# Side-chain replacements in an antibody Fv against a DUF3223 protein

The target was a DUF3223 domain-containing protein from Enterobacterales.

Target sequence: MVYIVADKFYSTKEEIKIEAQRILNKSVMGSKIEGDDYLFLLSLFQNHSEWENKSKGGFSEIITGKASHGTTCFYLKKERNLEDISFIHAIKCLKPKKE

Starting Fv, numbered sequentially along each chain: VH: QVQLVQSGAEVKKPGASVKVSCKASGYNLTSVFINWVRQAPRQGLEWMGMILLGYIYTRYAQKFKDRVTMTRDTSTSTVYMELSSLRSEDTAVYYCARKERNSIEQALDYWGQGTLVTVSS VL: DIVMTQTPLSLSVTPGQPASISCRSSESLVNKDGYTMLYWYLHKPGQPPQLLIYLVSNRFSGVPDRFSGSGSGTDFTLKISRVEAEDVGVYYCMQNLQYPYTFGGGTKVEIK

Predicted complex (target, then binder):
């Protein structure tokens, strides 16, 4: 059994969490996520149970920002607003694939 | 059934540009990468890069990064590969090929019919 | 870039006889989770390339069971147990462990 995110194989959800956390921690607040980090987060977030609702109407970027309680989280940057999205929840929604 | 249909053959002079189209059909079009692979006469296969259909993501082989641009038109499910500053060694058959995202195979599983581009003076 | 080296460059086979094609990579193709990112393609005359084998040894849908892949690390083999006329073409190994994806130089298989 294996998890697949951005066409990379992961043995555990913990490995995926470590990668998402790495991207979060290295990001400059409010800056866009680019390249392979963008592909990783996009691929991960598409597993989120609310993905259709949160991505509705399209978005241009994935960025970091402060949540209301002061922690850093990811946002989908939409034309007129920011939509928060939890990587912890997206990881909980991941389903493994059989080899 | 997934199909990739490419634009027709092109003849170009050195220094010109060429833009090859690849129209994808089938379900889950936002779930694929479209890759470009070329083959020069009597040569092997050479990967040029890929583009994610439906989202803003591209990756180019370093060899081509200054001359290649891949774009998409989501309304027509079409990907374009433009190669500029053409040289005679760019004469090749250019293929688009699908890679399904998040698949176990992670392979270039379906290919277009190929587009011959001939660069001659 | 990962260099993929195929041998032989060409192979002339009597119908019904076996064929064996070697592919060697300049670096291990094993990813951090133990998967080996090695693929085989067949390029028949007048057709686009077609996928035969994914992840070293798995036959793609519709590929006859006379095709088999094996190997590990940097050393891989494609075998055809009984070559048929429809198997004529150029065989390529390919890796997608790292960008750019790279192909072997090809092995032309002919019927003699």

All structures and effects on binding described here were computed rather than measured, and may be mistaken.

## Candidate 1: S to N at H:31, I to P at H:56

Replacing S with N at position H:31 and I with P at H:56 improved the modelled interface (H: and L: mark the antibody's heavy and light chains; target residues have no prefix). H:S31 had made no consistent contact, whereas H:N31 just reached Q46. H:P56 settled against Y38, which the isoleucine had only grazed. Proline rings often sit well on aromatic faces, but either replacement could have been responsible. Both were carried forward in the current lead.

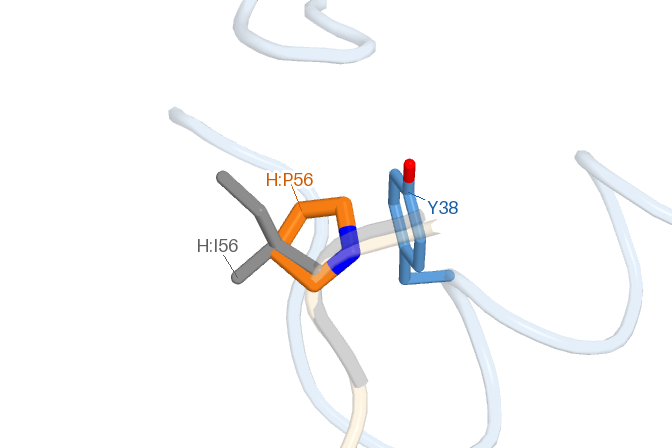
I to P at H:56 beside Y38, with the old side chain gray, the new one orange and the target's residues blue. The close-ups each come from a single predicted structure, whose polar contacts are dashed; the text follows the consensus of the predictions, so the two can differ.

## Candidate 2: P to W at H:56, Y to V at L:35

With P to W at position H:56 and Y to V at L:35, the modelled interface deteriorated. The tryptophan lay against S60 instead of Y38. L:Y35 had covered V2, F9 and E99 and hydrogen-bonded to E99, but the shorter valine reached only F9. A salt bridge from L:K32 to E15 also disappeared. Both sites plausibly contributed, and neither replacement was kept.

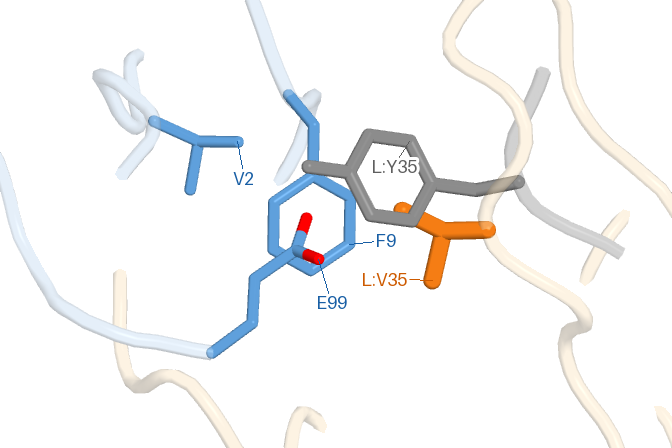
Y to V at L:35, with target residues V2, F9 and E99.

## Candidate 3: Y to V at H:55

The single replacement Y to V at position H:55 made the modelled interface deteriorate sharply. The tyrosine had rested on L42 and F59 and hydrogen-bonded to Q46. The variant could not be placed reliably on the target, so its contacts were unknown; valine was presumably too small to cover this hydrophobic patch.

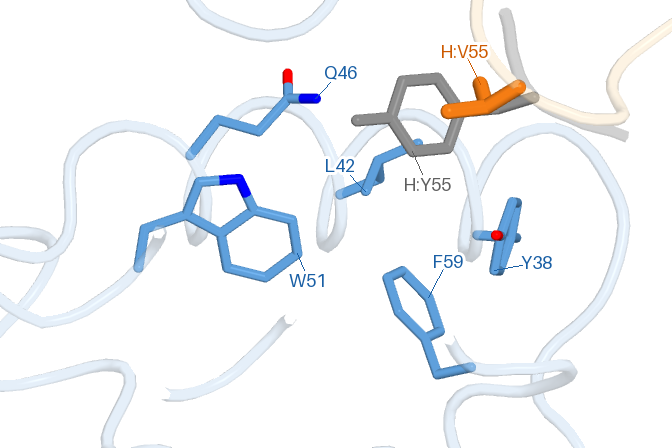
Y to V at H:55, among target residues Y38, L42, Q46, W51 and F59.

## Candidate 4: S to P at H:103

After S to P at position H:103, the modelled interface deteriorated. The serine had brushed I4, D7 and F9, and proline pressed more fully against these and K8. However, hydrogen bonds from H:Y57 to D36 and H:R101 to S43 were lost, and H:P56 moved from Y38 to S60. Stiffening CDR-H3 may have shifted the whole pose, at a cost that the added contacts did not repay.

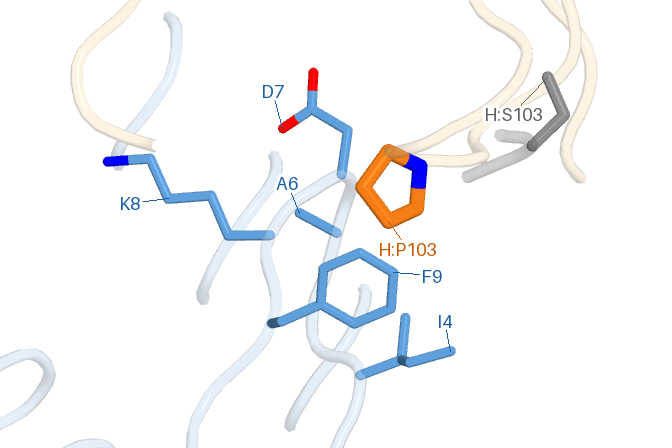
S to P at H:103 near I4, D7, K8 and F9, with the old binder laid onto the new pose.

## Candidate 5: Y to R at H:57, K to G at L:32

Combining Y to R at position H:57 with K to G at L:32 caused a large deterioration of the modelled interface. In the current lead, H:Y57 lay on G35 and L39 and hydrogen-bonded to D36, while L:K32 paired with E15. No trustworthy pose emerged for the variant, so the damage could not be assigned to either site.

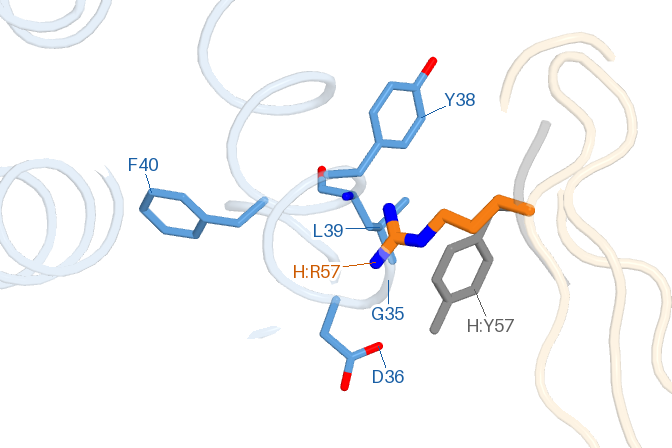
Y to R at H:57 near G35, D36 and L39, with the variant laid onto the earlier design's pose.

## Candidate 6: R to L at H:101

With R to L at position H:101, the modelled interface improved greatly. Arginine had hydrogen-bonded to S43 and Q46; leucine instead nestled against A6 and L39. Those polar target residues found other partners, S43 in H:N102 and Q46 in H:N31, although the bonds from H:Y55 to Q46 and H:N102 to D7 lapsed. A nonpolar side chain probably suited the A6 and L39 surface better than a charge that was costly to bury. This became the current lead.

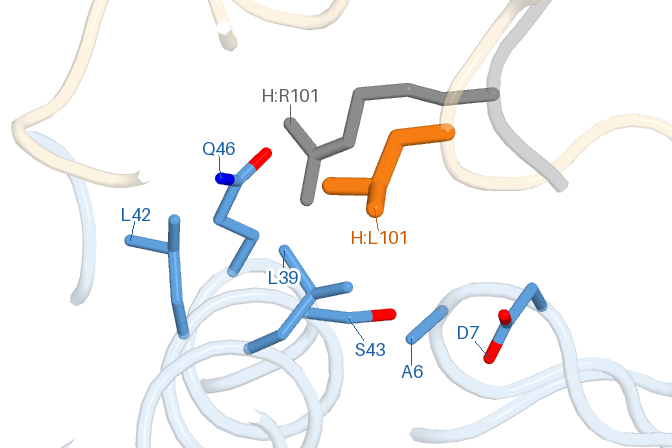
R to L at H:101, with target residues A6, L39, S43 and Q46.

## Candidate 7: D to A at L:33, Y to R at L:99

The replacements D to A at position L:33 and Y to R at L:99 improved the modelled interface. Alanine kept the aspartate's contact with F9 while removing a negative charge near E15. L:Y99 had hydrogen-bonded to D7, whereas arginine formed salt bridges with D7 and D36. H:I104 and L:N31 also closed onto F9. Both replacements made electrostatic sense beside acidic residues, though their contributions were not separated, and both entered the current lead.

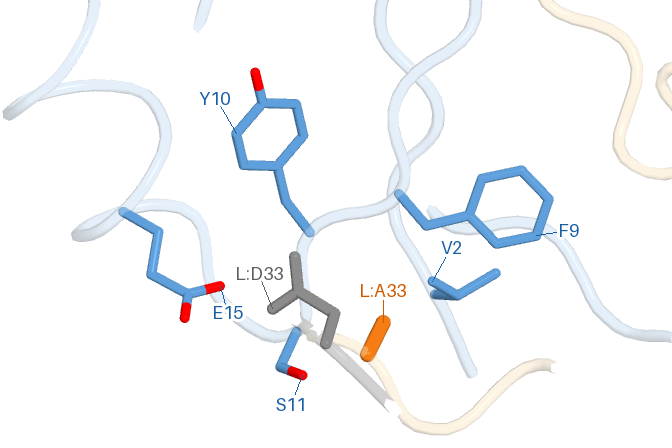
D to A at L:33, with target residues F9, Y10, S11 and E15.

## Candidate 8: K to N at L:32

Changing K to N at position L:32 left the modelled interface essentially unchanged. In the current lead the lysine no longer paired with E15 and only skimmed S11, as did the asparagine. The position appeared peripheral, and lysine stayed.

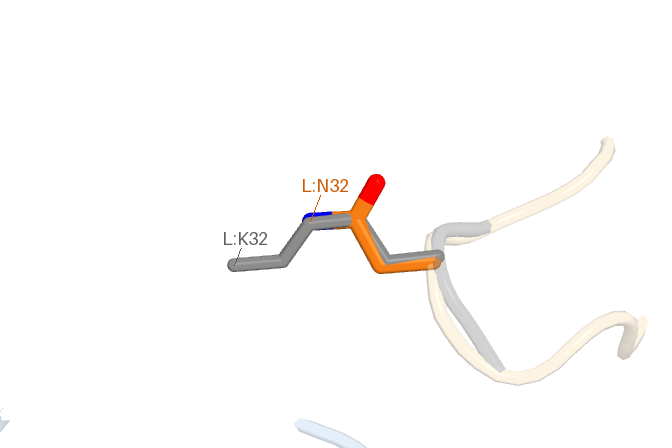
K to N at L:32, with no target residue close enough to be drawn.

## Candidate 9: F to A at H:33, L to W at H:101

When F to A at position H:33 accompanied L to W at H:101, the modelled interface deteriorated. Alanine gave up the phenylalanine's contact with L39. Tryptophan retained A6 and L39 and extended to L42, S43 and Q46, so touching more of the target was not enough. The missing ring at H:33, the bulk at H:101, or both may have been responsible.

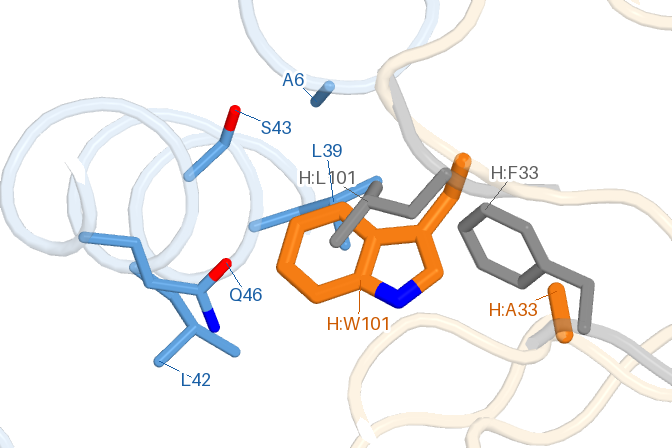
L to W at H:101 and F to A at H:33, near A6, L39, L42, S43 and Q46.

## Candidate 10: Y to I at H:55

On changing Y to I at position H:55, the modelled interface deteriorated severely. Isoleucine held L42 but missed F59. Elsewhere, H:P56 came off Y38, H:L101 came off L39, and H:N102 lost its bond to S43. Hydrophobicity alone seemed insufficient, and the ring may have helped to seat the neighbouring residues.

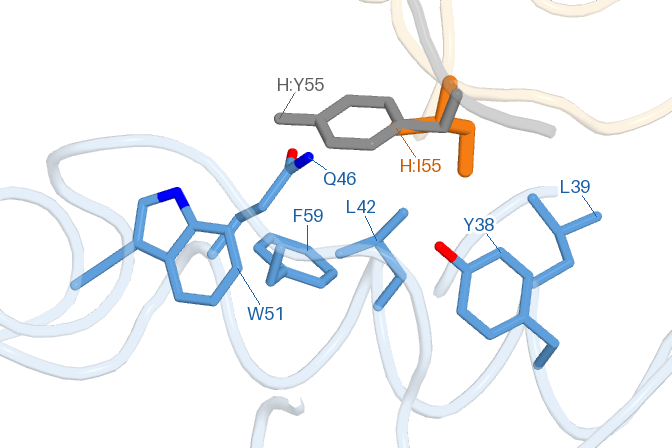
Y to I at H:55, with target residues Y38, L39, L42 and F59.

## Candidate 11: N to Q at H:31, R to K at H:59

The pair N to Q at position H:31 and R to K at H:59 made little difference to the modelled interface. Glutamine preserved the hydrogen bond to Q46. Lysine lost the arginine's contact with G35 and its salt bridge to D36, and H:N102 lost its bond to K97. The contacts did not explain why these losses were tolerated. The current lead was retained.

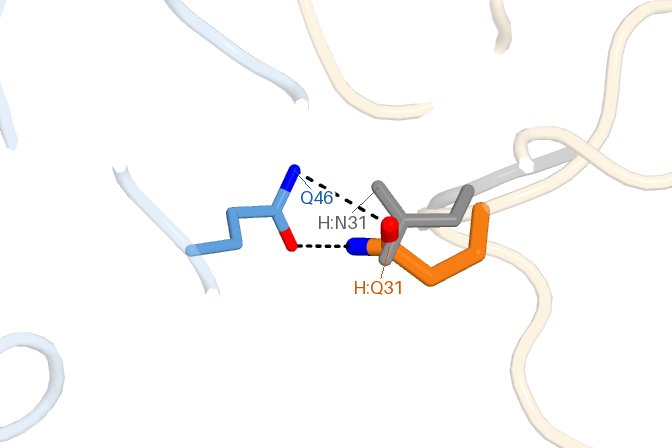
N to Q at H:31 beside target residue Q46.

## Candidate 12: Y to F at H:55, I to F at H:104

With Y to F at position H:55 and I to F at H:104, the modelled interface held steady. H:F55 covered L42 and F59 as tyrosine had, suggesting that the hydroxyl was dispensable. At H:104, phenylalanine kept F9 and E99 and traded K98 for V2 and I4. Neither replacement was adopted.

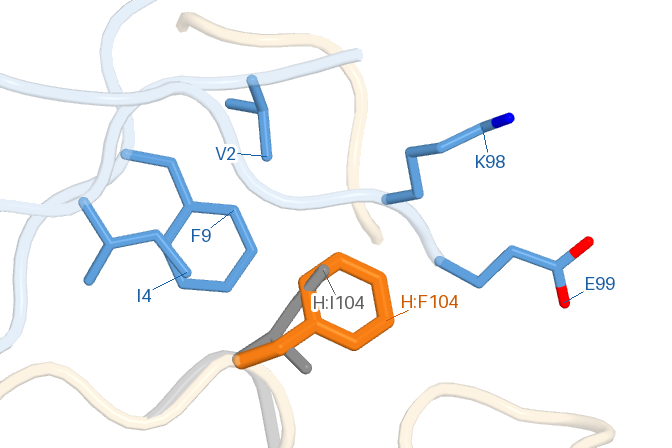
I to F at H:104, among target residues V2, I4, F9, K98 and E99.

## Candidate 13: Y to L at H:55, M to L at L:37

Pairing Y to L at position H:55 with M to L at L:37 made the modelled interface deteriorate greatly. H:L55 still touched L42 and F59, and L:L37 still touched F9, so the direct contacts offered little explanation. Some hydrogen bonds appeared elsewhere, while packing was lost between H:P56 and Y38, H:Y57 and G35, and H:I104 and F9. The result fitted a need for an aromatic ring at H:55, although the light-chain replacement could have contributed.

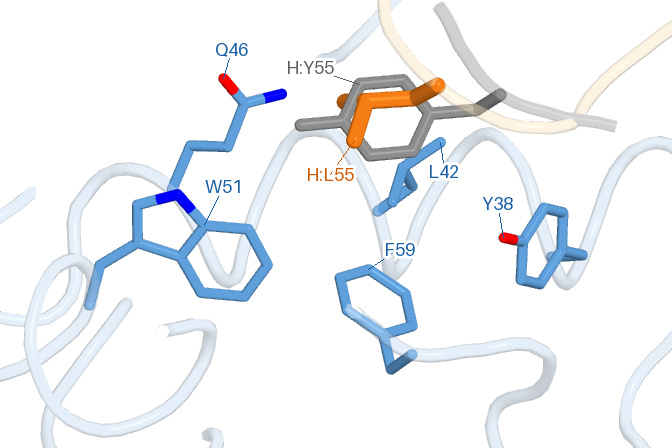
Y to L at H:55, with target residues Y38, L42 and F59.

## Candidate 14: N to D at H:102, A to K at L:33

Following N to D at position H:102 and A to K at L:33, the modelled interface stayed about the same. Aspartate kept the asparagine's hydrogen bonds to A6, S43 and K97 and added contacts with I4, V5 and D7. It also put a negative charge near D7, perhaps offsetting those gains. The lysine kept F9 and reached Y10. The current lead stood.

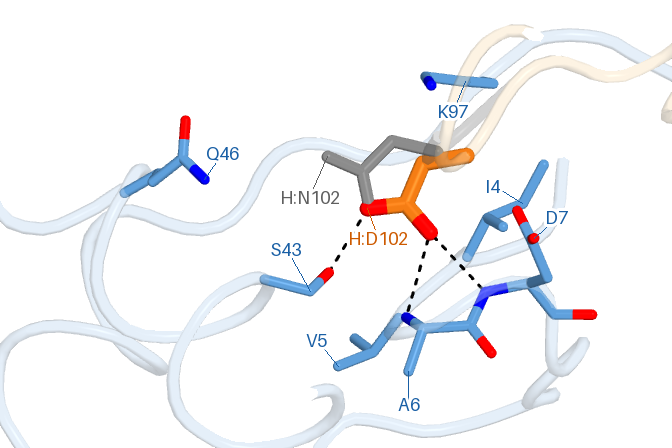
N to D at H:102, with target residues A6, D7, S43 and K97.

## Candidate 15: L to G at H:101

Going from L to G at position H:101, the modelled interface deteriorated. Glycine left A6 and L39 and made only glancing contact with I4 and D7. H:N102 lost its hydrogen bonds to A6 and S43, and H:Q106 its bond to A6. The leucine therefore probably steadied CDR-H3 as well as covering nonpolar surface.

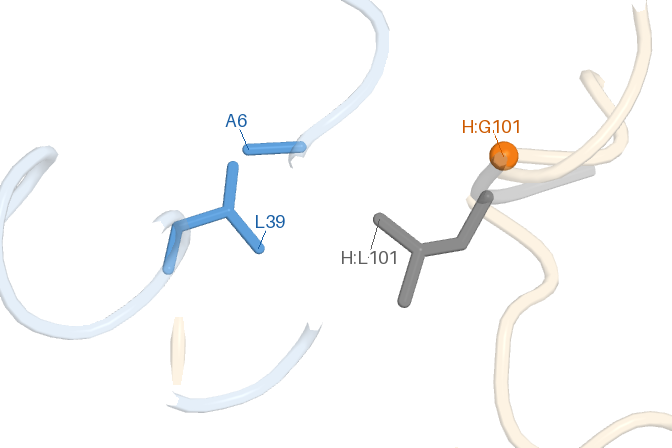
L to G at H:101 beside target residues A6 and L39.

## Candidate 16: F to Y at H:33, N to V at L:31

Together, F to Y at position H:33 and N to V at L:31 had no appreciable effect on the modelled interface. The heavy-chain ring exchanged its contact with L39 for packing and a hydrogen bond at D7, while valine sat more loosely on F9 than asparagine had. Gains and losses may have balanced, and neither replacement was kept.

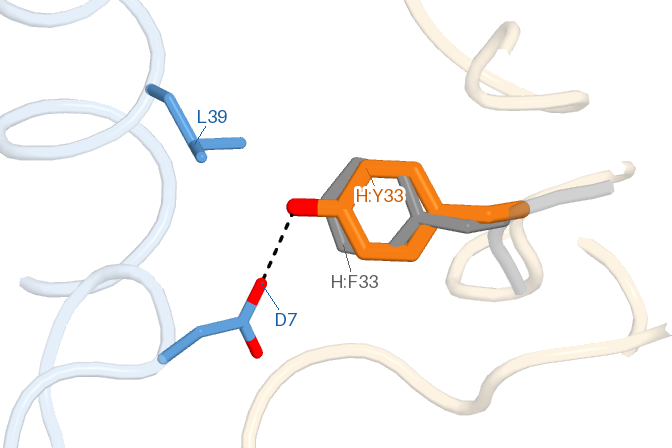
F to Y at H:33, with target residues D7 and L39.

## Candidate 17: N to L at H:102, Q to K at H:106

With N to L at position H:102 and Q to K at H:106, the modelled interface deteriorated steeply. H:N102 had hydrogen-bonded to A6, S43 and K97, whereas leucine merely grazed A6 and S43. H:Q106 had bonded to the A6 backbone and lain against D7 and F9, but lysine found no stable partner. Losing this polar network was the likely cause, though neither replacement was tested alone.

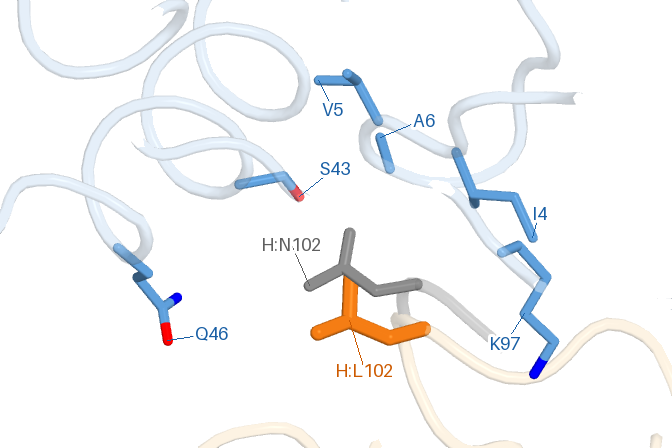
N to L at H:102, with target residues A6, S43 and K97.

## The overall lead and the target's preferences

Candidate 7 ranked best, with a confidently modelled interface and predicted binding far better than that of the starting Fv. It differed from the start in carrying H:N31, H:P56, H:L101, L:A33 and L:R99.

Final sequence: VH: QVQLVQSGAEVKKPGASVKVSCKASGYNLTNVFINWVRQAPRQGLEWMGMILLGYPYTRYAQKFKDRVTMTRDTSTSTVYMELSSLRSEDTAVYYCARKELNSIEQALDYWGQGTLVTVSS VL: DIVMTQTPLSLSVTPGQPASISCRSSESLVNKAGYTMLYWYLHKPGQPPQLLIYLVSNRFSGVPDRFSGSGSGTDFTLKISRVEAEDVGVYYCMQNLQRPYTFGGGTKVEIK

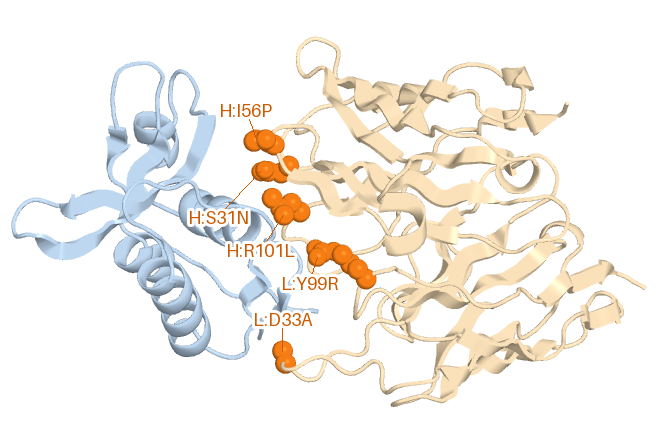
The whole final complex, with the target pale blue, the binder pale orange and side chains that differ from the start as orange spheres.

The predictions favored well-fitted nonpolar coverage of the target helix bearing Y38, L39 and L42. The clearest preferences were an aromatic ring, Y or F, at H:55 against L42 and F59, and leucine at H:101 against A6 and L39. H:F33, H:P56 and H:Y57 completed that surface, while H:I104, L:Y35 and L:M37 gathered around F9.

They also favored hydrogen-bonding side chains facing the A6 backbone, with N or D at H:102 and Q at H:106. Near the acidic residues, neutral L:A33 and positive L:R99 were favored as a pair. H:31, H:59, H:104 and L:32 tolerated conservative replacements.

The models argued against aliphatic residues at H:55, arginine or glycine at H:101, and proline at H:103. On the less direct evidence of paired replacements, they also discouraged removing the tyrosines at H:57 and L:35 or dismantling the hydrogen bonds of H:102 and H:106.